# A minibinder at the surface of azurin

A phenylalanine, followed directly by a proline, sits in a loop at the site examined here on azurin from Verrucomicrobiota. The binder was a 71-residue miniprotein that faced it with several β-strands. All structures and binding effects described here were predicted, and experiments might show otherwise.

Target sequence: MKNTLTLALALLALVATTGCGPKDSSSSGTTAAAPAPQSGPRTIEITAGDDMKYSVTAIEAKPGEEITVILTNKGTQPKEVMGHNWILLKAGVDAAAFDAAAVQAGATKDYFPADKADQVLQHIPLMGPRKSGQVTFKVPTEPGEYTFLCSFPAHFQVGMKGTLTVK

Starting binder: QNNAIVLDLDEVKSVEEVKEEVKKRKIKDEFPKDSKDKLWVLVRKKDGSIMMFLFYRKNGGLTLLFSSVKQ

The two are predicted to dock like this:
């Protein structure tokens, strides 16, 4: 149940964000003028709320693709009890161990473990209600699966995570 | 030090029930006993619903700071 909806959302997001791509070279030779291919960072909009869920849990990207991830906390509860972040881990990182270290880092560190920053590819800082944050970055060139998670206490344990697939 | 634990309970009748379940676990190494720190407790109920509790631990006692179902 949980992963099926995520896959469908990721496919729609990829198609929508790269919708001009399929027309880049193959549509230029006939009666209808094709729009120019769109270039530039594809935007992935993710919402999270008081239900401790990301709206997007599967992202697909090409090696080295530049993307923008936007996280919006549309919840109503204060940051101190229902904050959300978005932390993208390097390949092969033990996500449960990283999450445990983040929880141990505590609220004064916004649940980000500075001593494990070398395990992180990118992150959006912890956000209170009705706040948004974003990051623009190149995804890795190495194909594979990269975990992202919310490190606010308990959120990862109840499934607030997802996968960036580079292929 | 902040800690988070997950409990599986069929029902939750009171905060005191949750405190008792946490106390049963405090003899395990997974639950630090030397800190005046916060403990997040997430309860997964049999119906699939989730409750969150934040306790402050001091001198072996637990004081409720937040509950996802209390106002």
């Amino acid at each position: 149940m949980k992963n099926t909806l995520t896959l469908a959302l990721a496919l729609l997001a990829l198609v929508a964000t790269t919708g001009c791509g399929p027309k880049d070279s193959s549509s230029s030779g006939t009666t209808a003028a094709a729009p120019a291919p769109q270039s530039g960072p594809r935007t992935i909009e993710i919402t999270a709320g008081d239900d401790m869920k990301y709206s997007v849990t599967a992202i697909e990207a090409k090696p080295g693709e530049e993307i923008t991830v936007i996280l919006t906390n549309k919840g109503t509860q204060p940051k101190e009890v229902m904050g959300h972040n978005w932390i993208l881990l390097k390949a092969g990182v033990d996500a449960a161990a990283f999450d445990a270290a983040a929880v141990q880092a505590g609220a004064t560190k916004d649940y980000f473990p500075a001593d494990k920053a070398d395990q992180v590819l990118q992150h959006i800082p912890l956000m209170g209600p009705r706040k948004s944050g974003q990051v623009t970055f190149k995804v890795p060139t190495e194909p594979g699966e990269y975990t992202f998670l919310c490190s606010f206490p308990a959120h990862f344990q109840v499934g607030m995570k997802g996968t960036l697939t580079v292929k | 030090q902040n800690n988070a634990i997950v409990l599986d309970l069929d029902e939750v009748k009171s905060v005191e029930e949750v405190k008792e379940e946490v106390k049963k676990r405090k003899i395990k190494d997974e639950f630090p006993k030397d800190s005046k720190d916060k403990l997040w407790v997430l309860v997964r109920k049999k119906d699939g619903s989730i409750m969150m509790f934040l306790f402050y631990r001091k001198n072996g006692g637990l004081t409720l700071l937040f509950s996802s179902v209390k106002q």

Each mutant was built on, and compared with, the best design so far, called the parent sequence. Swaps always refer to the binder.

## The central patch and the first strand

The first mutant, p.Trp40Phe, replaced a second-strand tryptophan that rested on target Val81, Phe152 and Pro153. Introduced into this binder, it was predicted to be neutral for binding, and it was not retained. The smaller ring gave up Val81 but kept Phe152 and Pro153, suggesting that one aromatic ring sufficed.

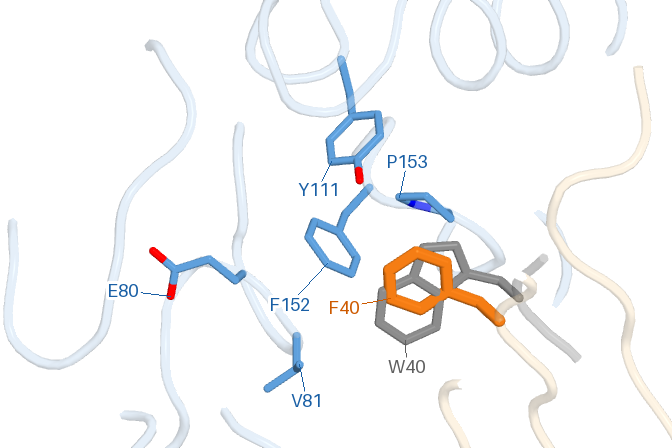
The p.Trp40Phe swap near target Val81, Phe152 and Pro153, with the old side chain gray, the new one orange and target residues blue. These views use one predicted model apiece and draw its polar contacts as dashes; the discussion ignores those that don't recur across predictions.

In p.Asn2Val/p.Val6Lys, the asparagine had no steady partner, while the valine lay against target Gln157. With these swaps, the modelled binder appeared to bind less tightly. It had no reliable placement. A charged lysine may have been a poor substitute for a compact nonpolar contact, although neither swap was tested alone.

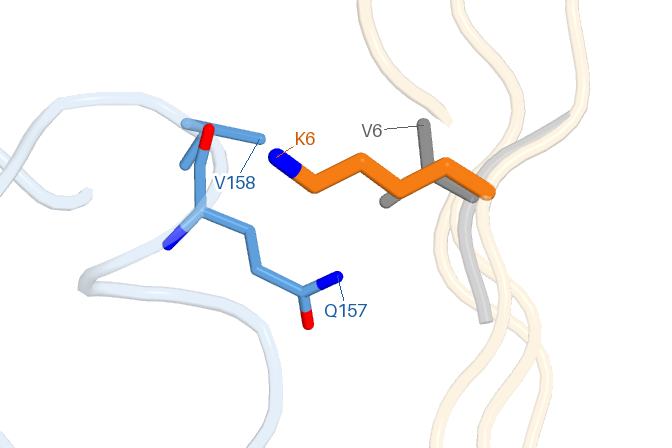
The p.Val6Lys swap, overlaid on the parent pose, near target Gln157 and Val158.

The mutant p.Leu42Phe/p.Phe66Met altered a leucine touching target Ala154 and Val158 and a fourth-strand phenylalanine touching target Gln77 and Val81. The computed verdict was worse. The complex became uncertain, perhaps through crowding at position 42, loss of the ring at 66, or both.

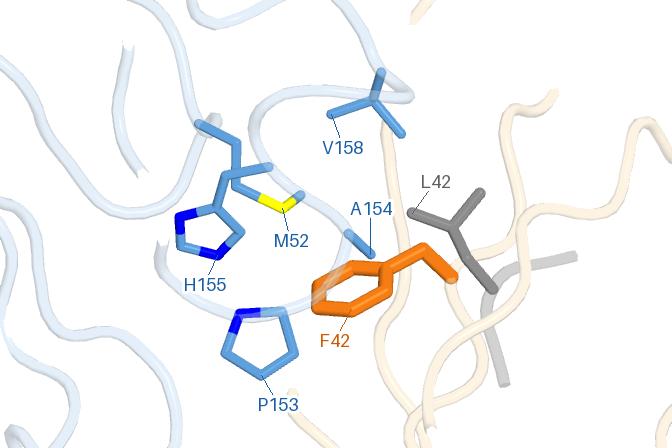
The p.Leu42Phe swap near target Met52, Ala154 and Val158.

Next, p.Asn2Gln/p.Ala4Tyr lengthened the unengaged asparagine and enlarged an alanine that sat on target Pro153. As a result, predicted affinity was lost. No trustworthy pose emerged; tyrosine may have been too bulky for the alanine's place, though its effect was not isolated.

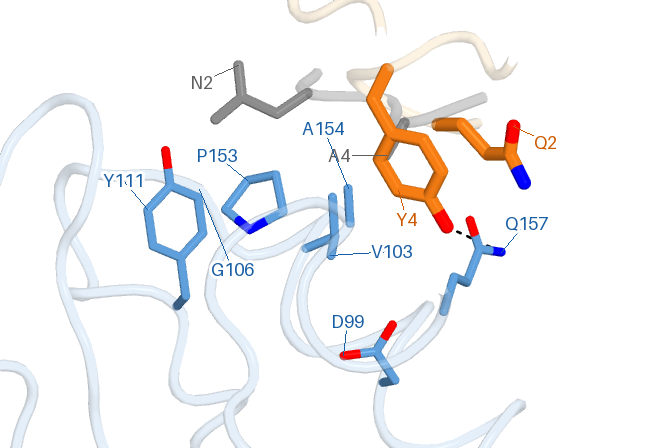
The p.Asn2Gln/p.Ala4Tyr swaps near target Val103, Tyr111, Pro153 and Gln157.

## The third strand and the N terminus

The swap p.Met52Ala shortened a third-strand methionine that only grazed target Val81 and Met82. It was a setback for predicted binding, and the docking became doubtful. Such faint contacts hardly explained the loss; the methionine may also have supported neighbouring binder side chains.

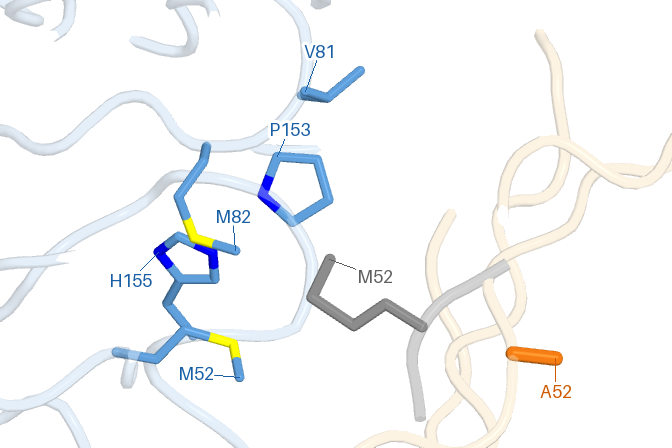
The p.Met52Ala swap, overlaid on the parent pose, near target Val81 and Met82.

In p.Gln1Val/p.Asn2Lys, the terminal glutamine had brushed target Gln104, and the asparagine had no lasting contact. This mutant was expected to bind less tightly. Its position on the target was unresolved, and the sparse original contacts offered no clear reason.

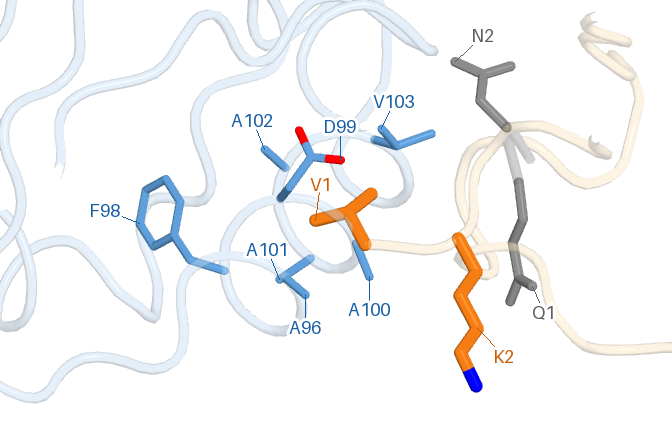
The p.Gln1Val/p.Asn2Lys swaps, overlaid on the parent pose, near target Asp99, Ala100 and Val103.

The swap p.Gln1Asn shortened that same lightly engaged glutamine while keeping its amide. The prediction showed no real difference, and the parent sequence stayed. Asparagine skimmed target Asp99, Ala100 and Val103 in place of Gln104, apparently trading one marginal contact for others.

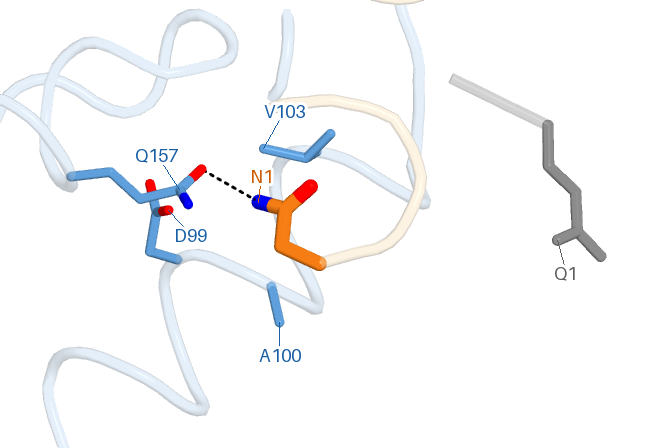
The p.Gln1Asn swap, with the parent overlaid on the new pose, near target Asp99, Ala100 and Val103.

With p.Met52Tyr, a ring replaced the methionine at the fringe of target Val81 and Met82. Computed affinity was neither gained nor lost, so the swap was set aside. Tyrosine hydrogen-bonded to target Gln77 and leaned on Met82, but binder Ile50 lost target Val158, which may have offset the gain.

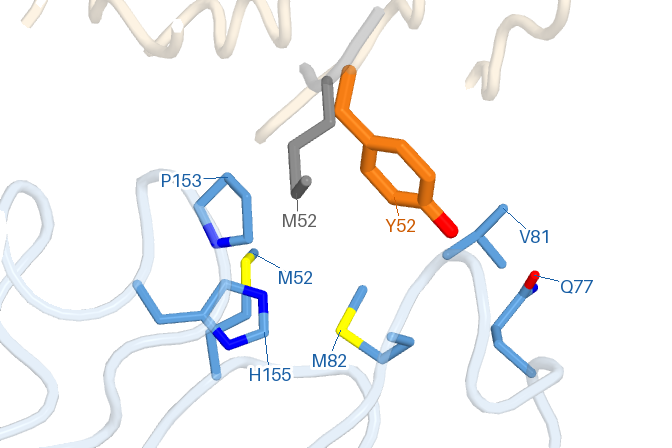
The p.Met52Tyr swap near target Gln77, Val81 and Met82.

The mutant p.Met52Phe/p.Phe66Met exchanged the methionine near target Met82 with the phenylalanine on target Gln77 and Val81. The exchange was a predicted setback, leaving no dependable pose. Both mutants carrying p.Phe66Met had lost ground, which cast suspicion on removing that ring without proving it responsible.

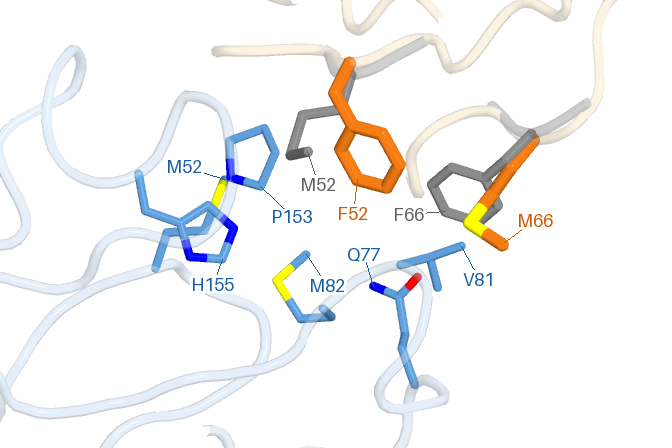
The p.Met52Phe/p.Phe66Met swaps, overlaid on the parent pose, near target Gln77, Val81 and Met82.

## The surfaces around target Pro153 and Val81

The swap p.Trp40Ile put a branched aliphatic residue where tryptophan had covered target Val81, Phe152 and Pro153. The binder then appeared, in the model, to bind less tightly, and could not be placed with confidence. Since phenylalanine had been tolerated, the patch probably needed a flat ring more than hydrophobicity alone.

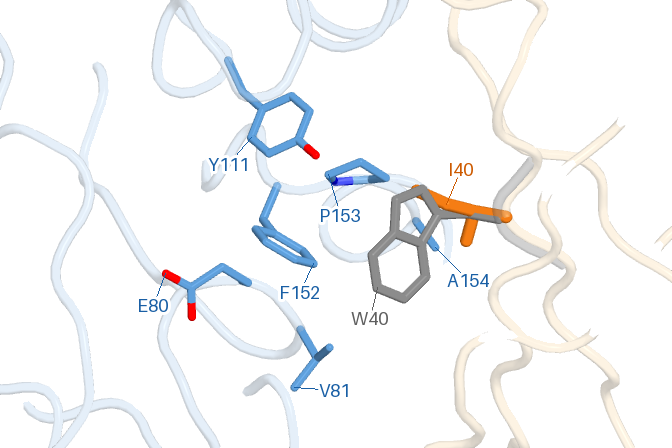
The p.Trp40Ile swap, overlaid on the parent pose, near target Val81, Phe152 and Pro153.

In p.Trp40His/p.Ile50Leu, that tryptophan changed together with an isoleucine touching target Met52 and Val158. The computed verdict was no difference, and neither swap was kept. Histidine held target Phe152 and Pro153, while leucine held only target Met52. Even a small, polar ring therefore seemed adequate at position 40.

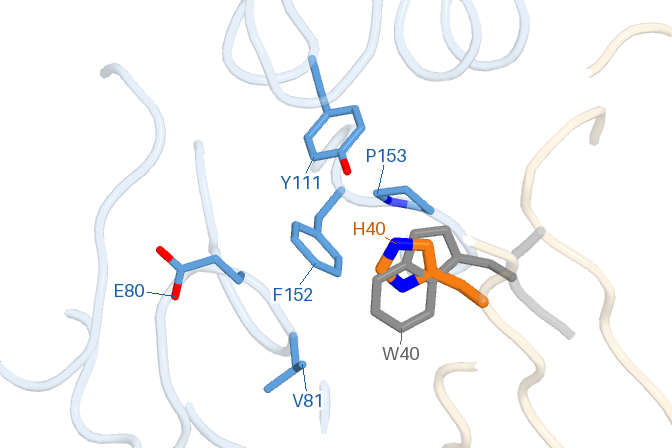
The p.Trp40His swap near target Val81, Phe152 and Pro153.

The swap p.Asn2His gave a ring to a position lacking any stable target contact. Predicted affinity neither rose nor fell, and the parent sequence was unchanged. Histidine just reached target Gln104, and binder Met52 settled against target Met82, both apparently too minor to matter.

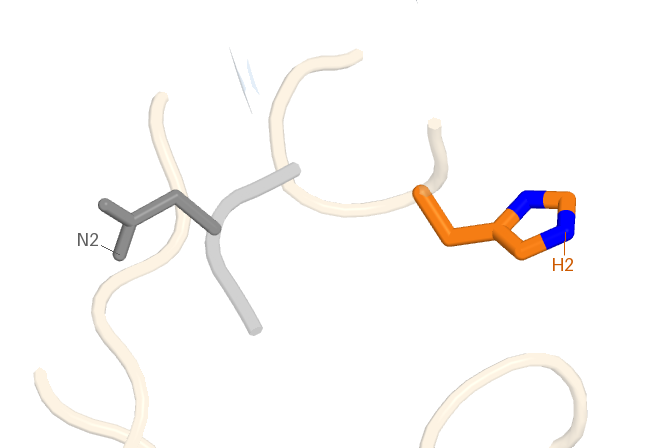
The p.Asn2His swap, with the parent overlaid on the new pose.

The swap p.Val6Gln replaced the valine lying against target Gln157. Introduced alone, it set predicted binding back, and no convincing complex formed. Together with the earlier lysine mutant, this suggested that a long polar chain could not replace a compact, strand-favoring valine.

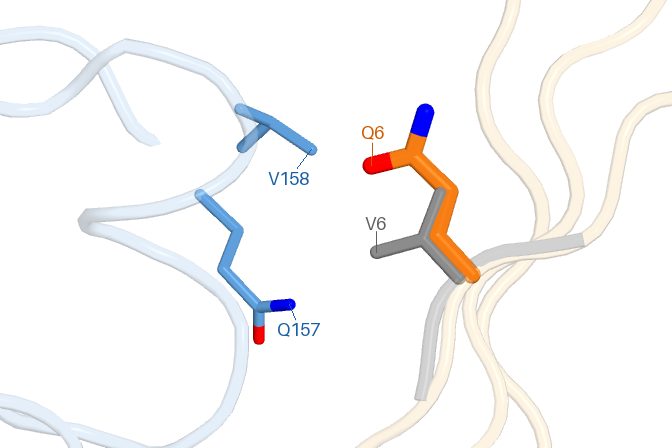
The p.Val6Gln swap, overlaid on the parent pose, near target Gln157 and Val158.

The mutant p.Met52Tyr/p.Phe66Tyr changed both the methionine grazing target Val81 and Met82 and the phenylalanine on target Gln77 and Val81. It was expected to bind about as tightly, and was not carried forward. Both tyrosines hydrogen-bonded to Gln77; Tyr52 also met Met82, and Tyr66 preserved the old ring's packing. Bonds to an exposed amide may have merely replaced bonds to water.

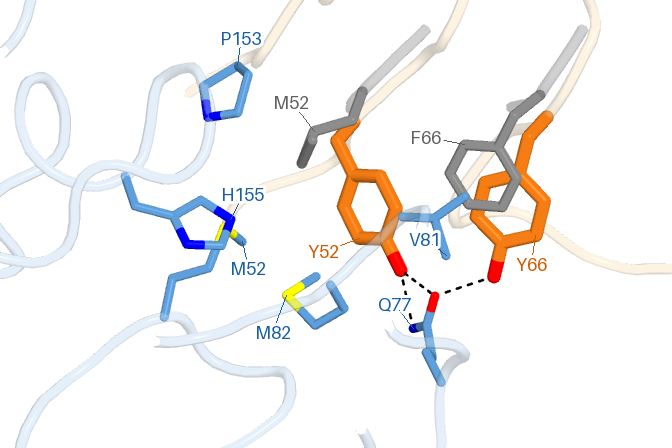
The p.Met52Tyr/p.Phe66Tyr swaps near target Gln77, Val81 and Met82.

## The flanks of the site

The swap p.Ile50Lys placed a positive charge where isoleucine had touched target Met52 and Val158. The computed verdict was better, and this mutant became the parent sequence. Lysine still lay along target Met52 and added a hydrogen bond to the backbone of target Asp51. Its hydrocarbon stem and charged tip plausibly suited this boundary between nonpolar and polar surface.

The pose also shifted, so the benefit may not have been purely local. Binder Asn2 reached target Gln157, and binder Asn3 touched target Val103 and hydrogen-bonded to Asp99. Binder Ala4 and Val6 left target Pro153 and Gln157, respectively.

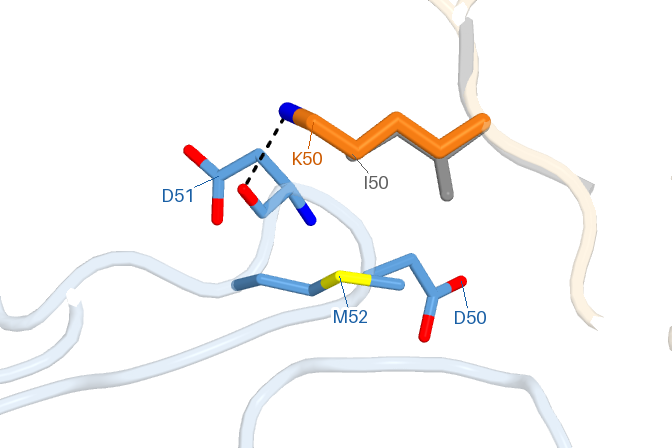
The p.Ile50Lys swap, with the parent overlaid on the new pose, near target Asp50, Asp51 and Met52.

In p.Ala4Tyr/p.Trp40Tyr, the alanine had been resting on target Ala154, with its backbone bonded to target Gln157, and the tryptophan still covered target Val81, Phe152 and Pro153. Predicted affinity fell sharply, and no credible pose remained. Because other rings had been tolerated at 40 and p.Ala4Tyr had featured in an earlier loss, crowding at position 4 was the likelier, though unproven, cause.

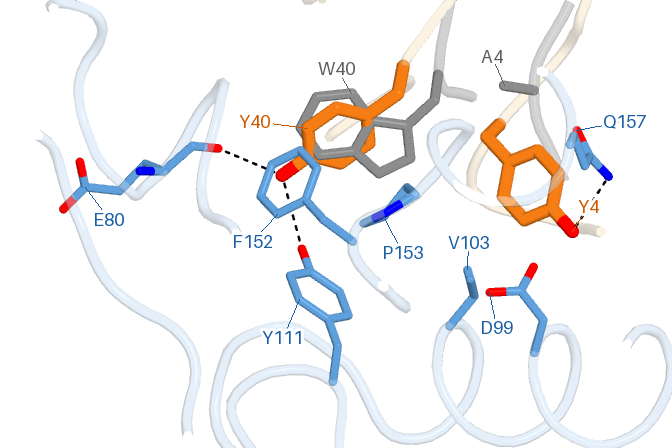
The p.Ala4Tyr/p.Trp40Tyr swaps near target Phe152, Pro153 and Gln157.

The mutant p.Asn2Glu/p.Asp34Ser changed the asparagine now touching target Gln157 and a loop aspartate that brushed target Gln104. The pair greatly improved predicted binding and was kept. In another shift of pose, Glu2 lay against target Val103, Gly106 and Tyr111. It hydrogen-bonded to Tyr111 and the backbone of Ala107, and formed a main-chain bond with Gln104. Ser34 made no steady contact.

Binder Asn3 gave up target Asp99, Val103 and Gln157 for a hydrogen bond to Gln104, while binder Ala4 and Val6 regained target Pro153 and Gln157. Glutamate's reach and hydrogen-bond-accepting carboxylate offered a plausible explanation, but the two swaps were never separated.

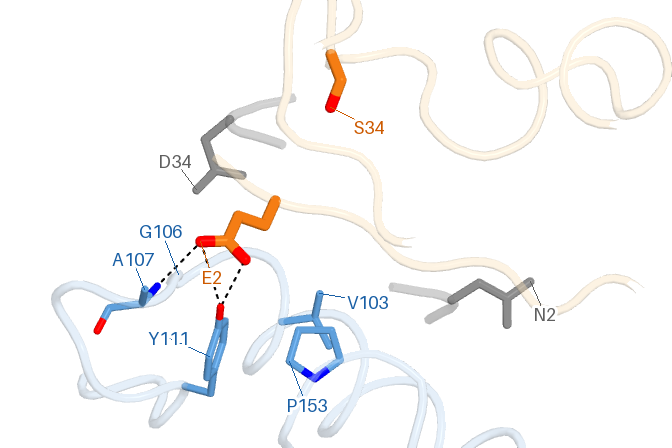
The p.Asn2Glu/p.Asp34Ser swaps, with the parent overlaid on the new pose, near target Val103, Gly106, Ala107 and Tyr111.

## What the site asks of a binder

The best design carried p.Asn2Glu/p.Asp34Ser/p.Ile50Lys. It had a confidently modelled interface and was predicted to bind far better than the starting binder.

Final binder: QENAIVLDLDEVKSVEEVKEEVKKRKIKDEFPKSSKDKLWVLVRKKDGSKMMFLFYRKNGGLTLLFSSVKQ

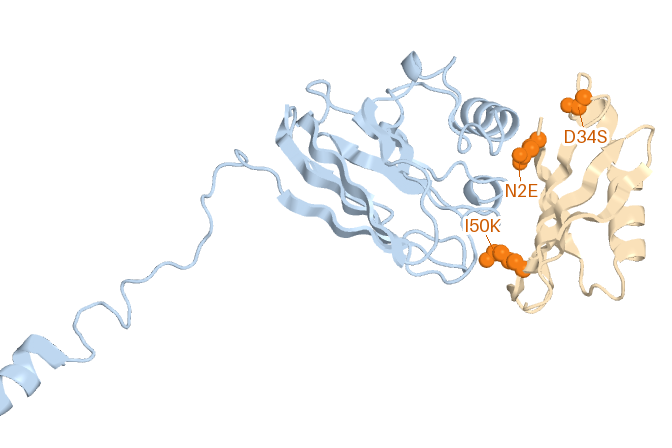
The final complex, with the target pale blue, the binder pale orange and side chains differing from the start shown as orange spheres.

The predictions favored a nonpolar centre with polar residues at its flanks. At the centre, binder position 40 needed a flat ring over target Phe152 and Pro153, with tryptophan, phenylalanine and histidine all serving. Compact Ala4 fitted against target Pro153 and Ala154, and Val6 against Gln157 and Val158. Leu42 covered target Met52, Ala154 and Val158, Arg44 also touched Val158, and a ring at 66 met Val81.

At the flanks, the predictions favored glutamate at 2, seen only alongside Ser34, reaching target Ala107 and Tyr111, with Asn3 bonded to target Gln104. They also favored lysine at 50 along target Met52, although its bond to Asp51 did not persist in the final model.

The predictions argued against isoleucine at 40, long polar side chains at 6 and alanine at binder position 52. On evidence from paired swaps alone, they also disfavored tyrosine at 4, phenylalanine at 42 and methionine at 66. Extra hydrogen bonds to target Gln77 brought no computed advantage.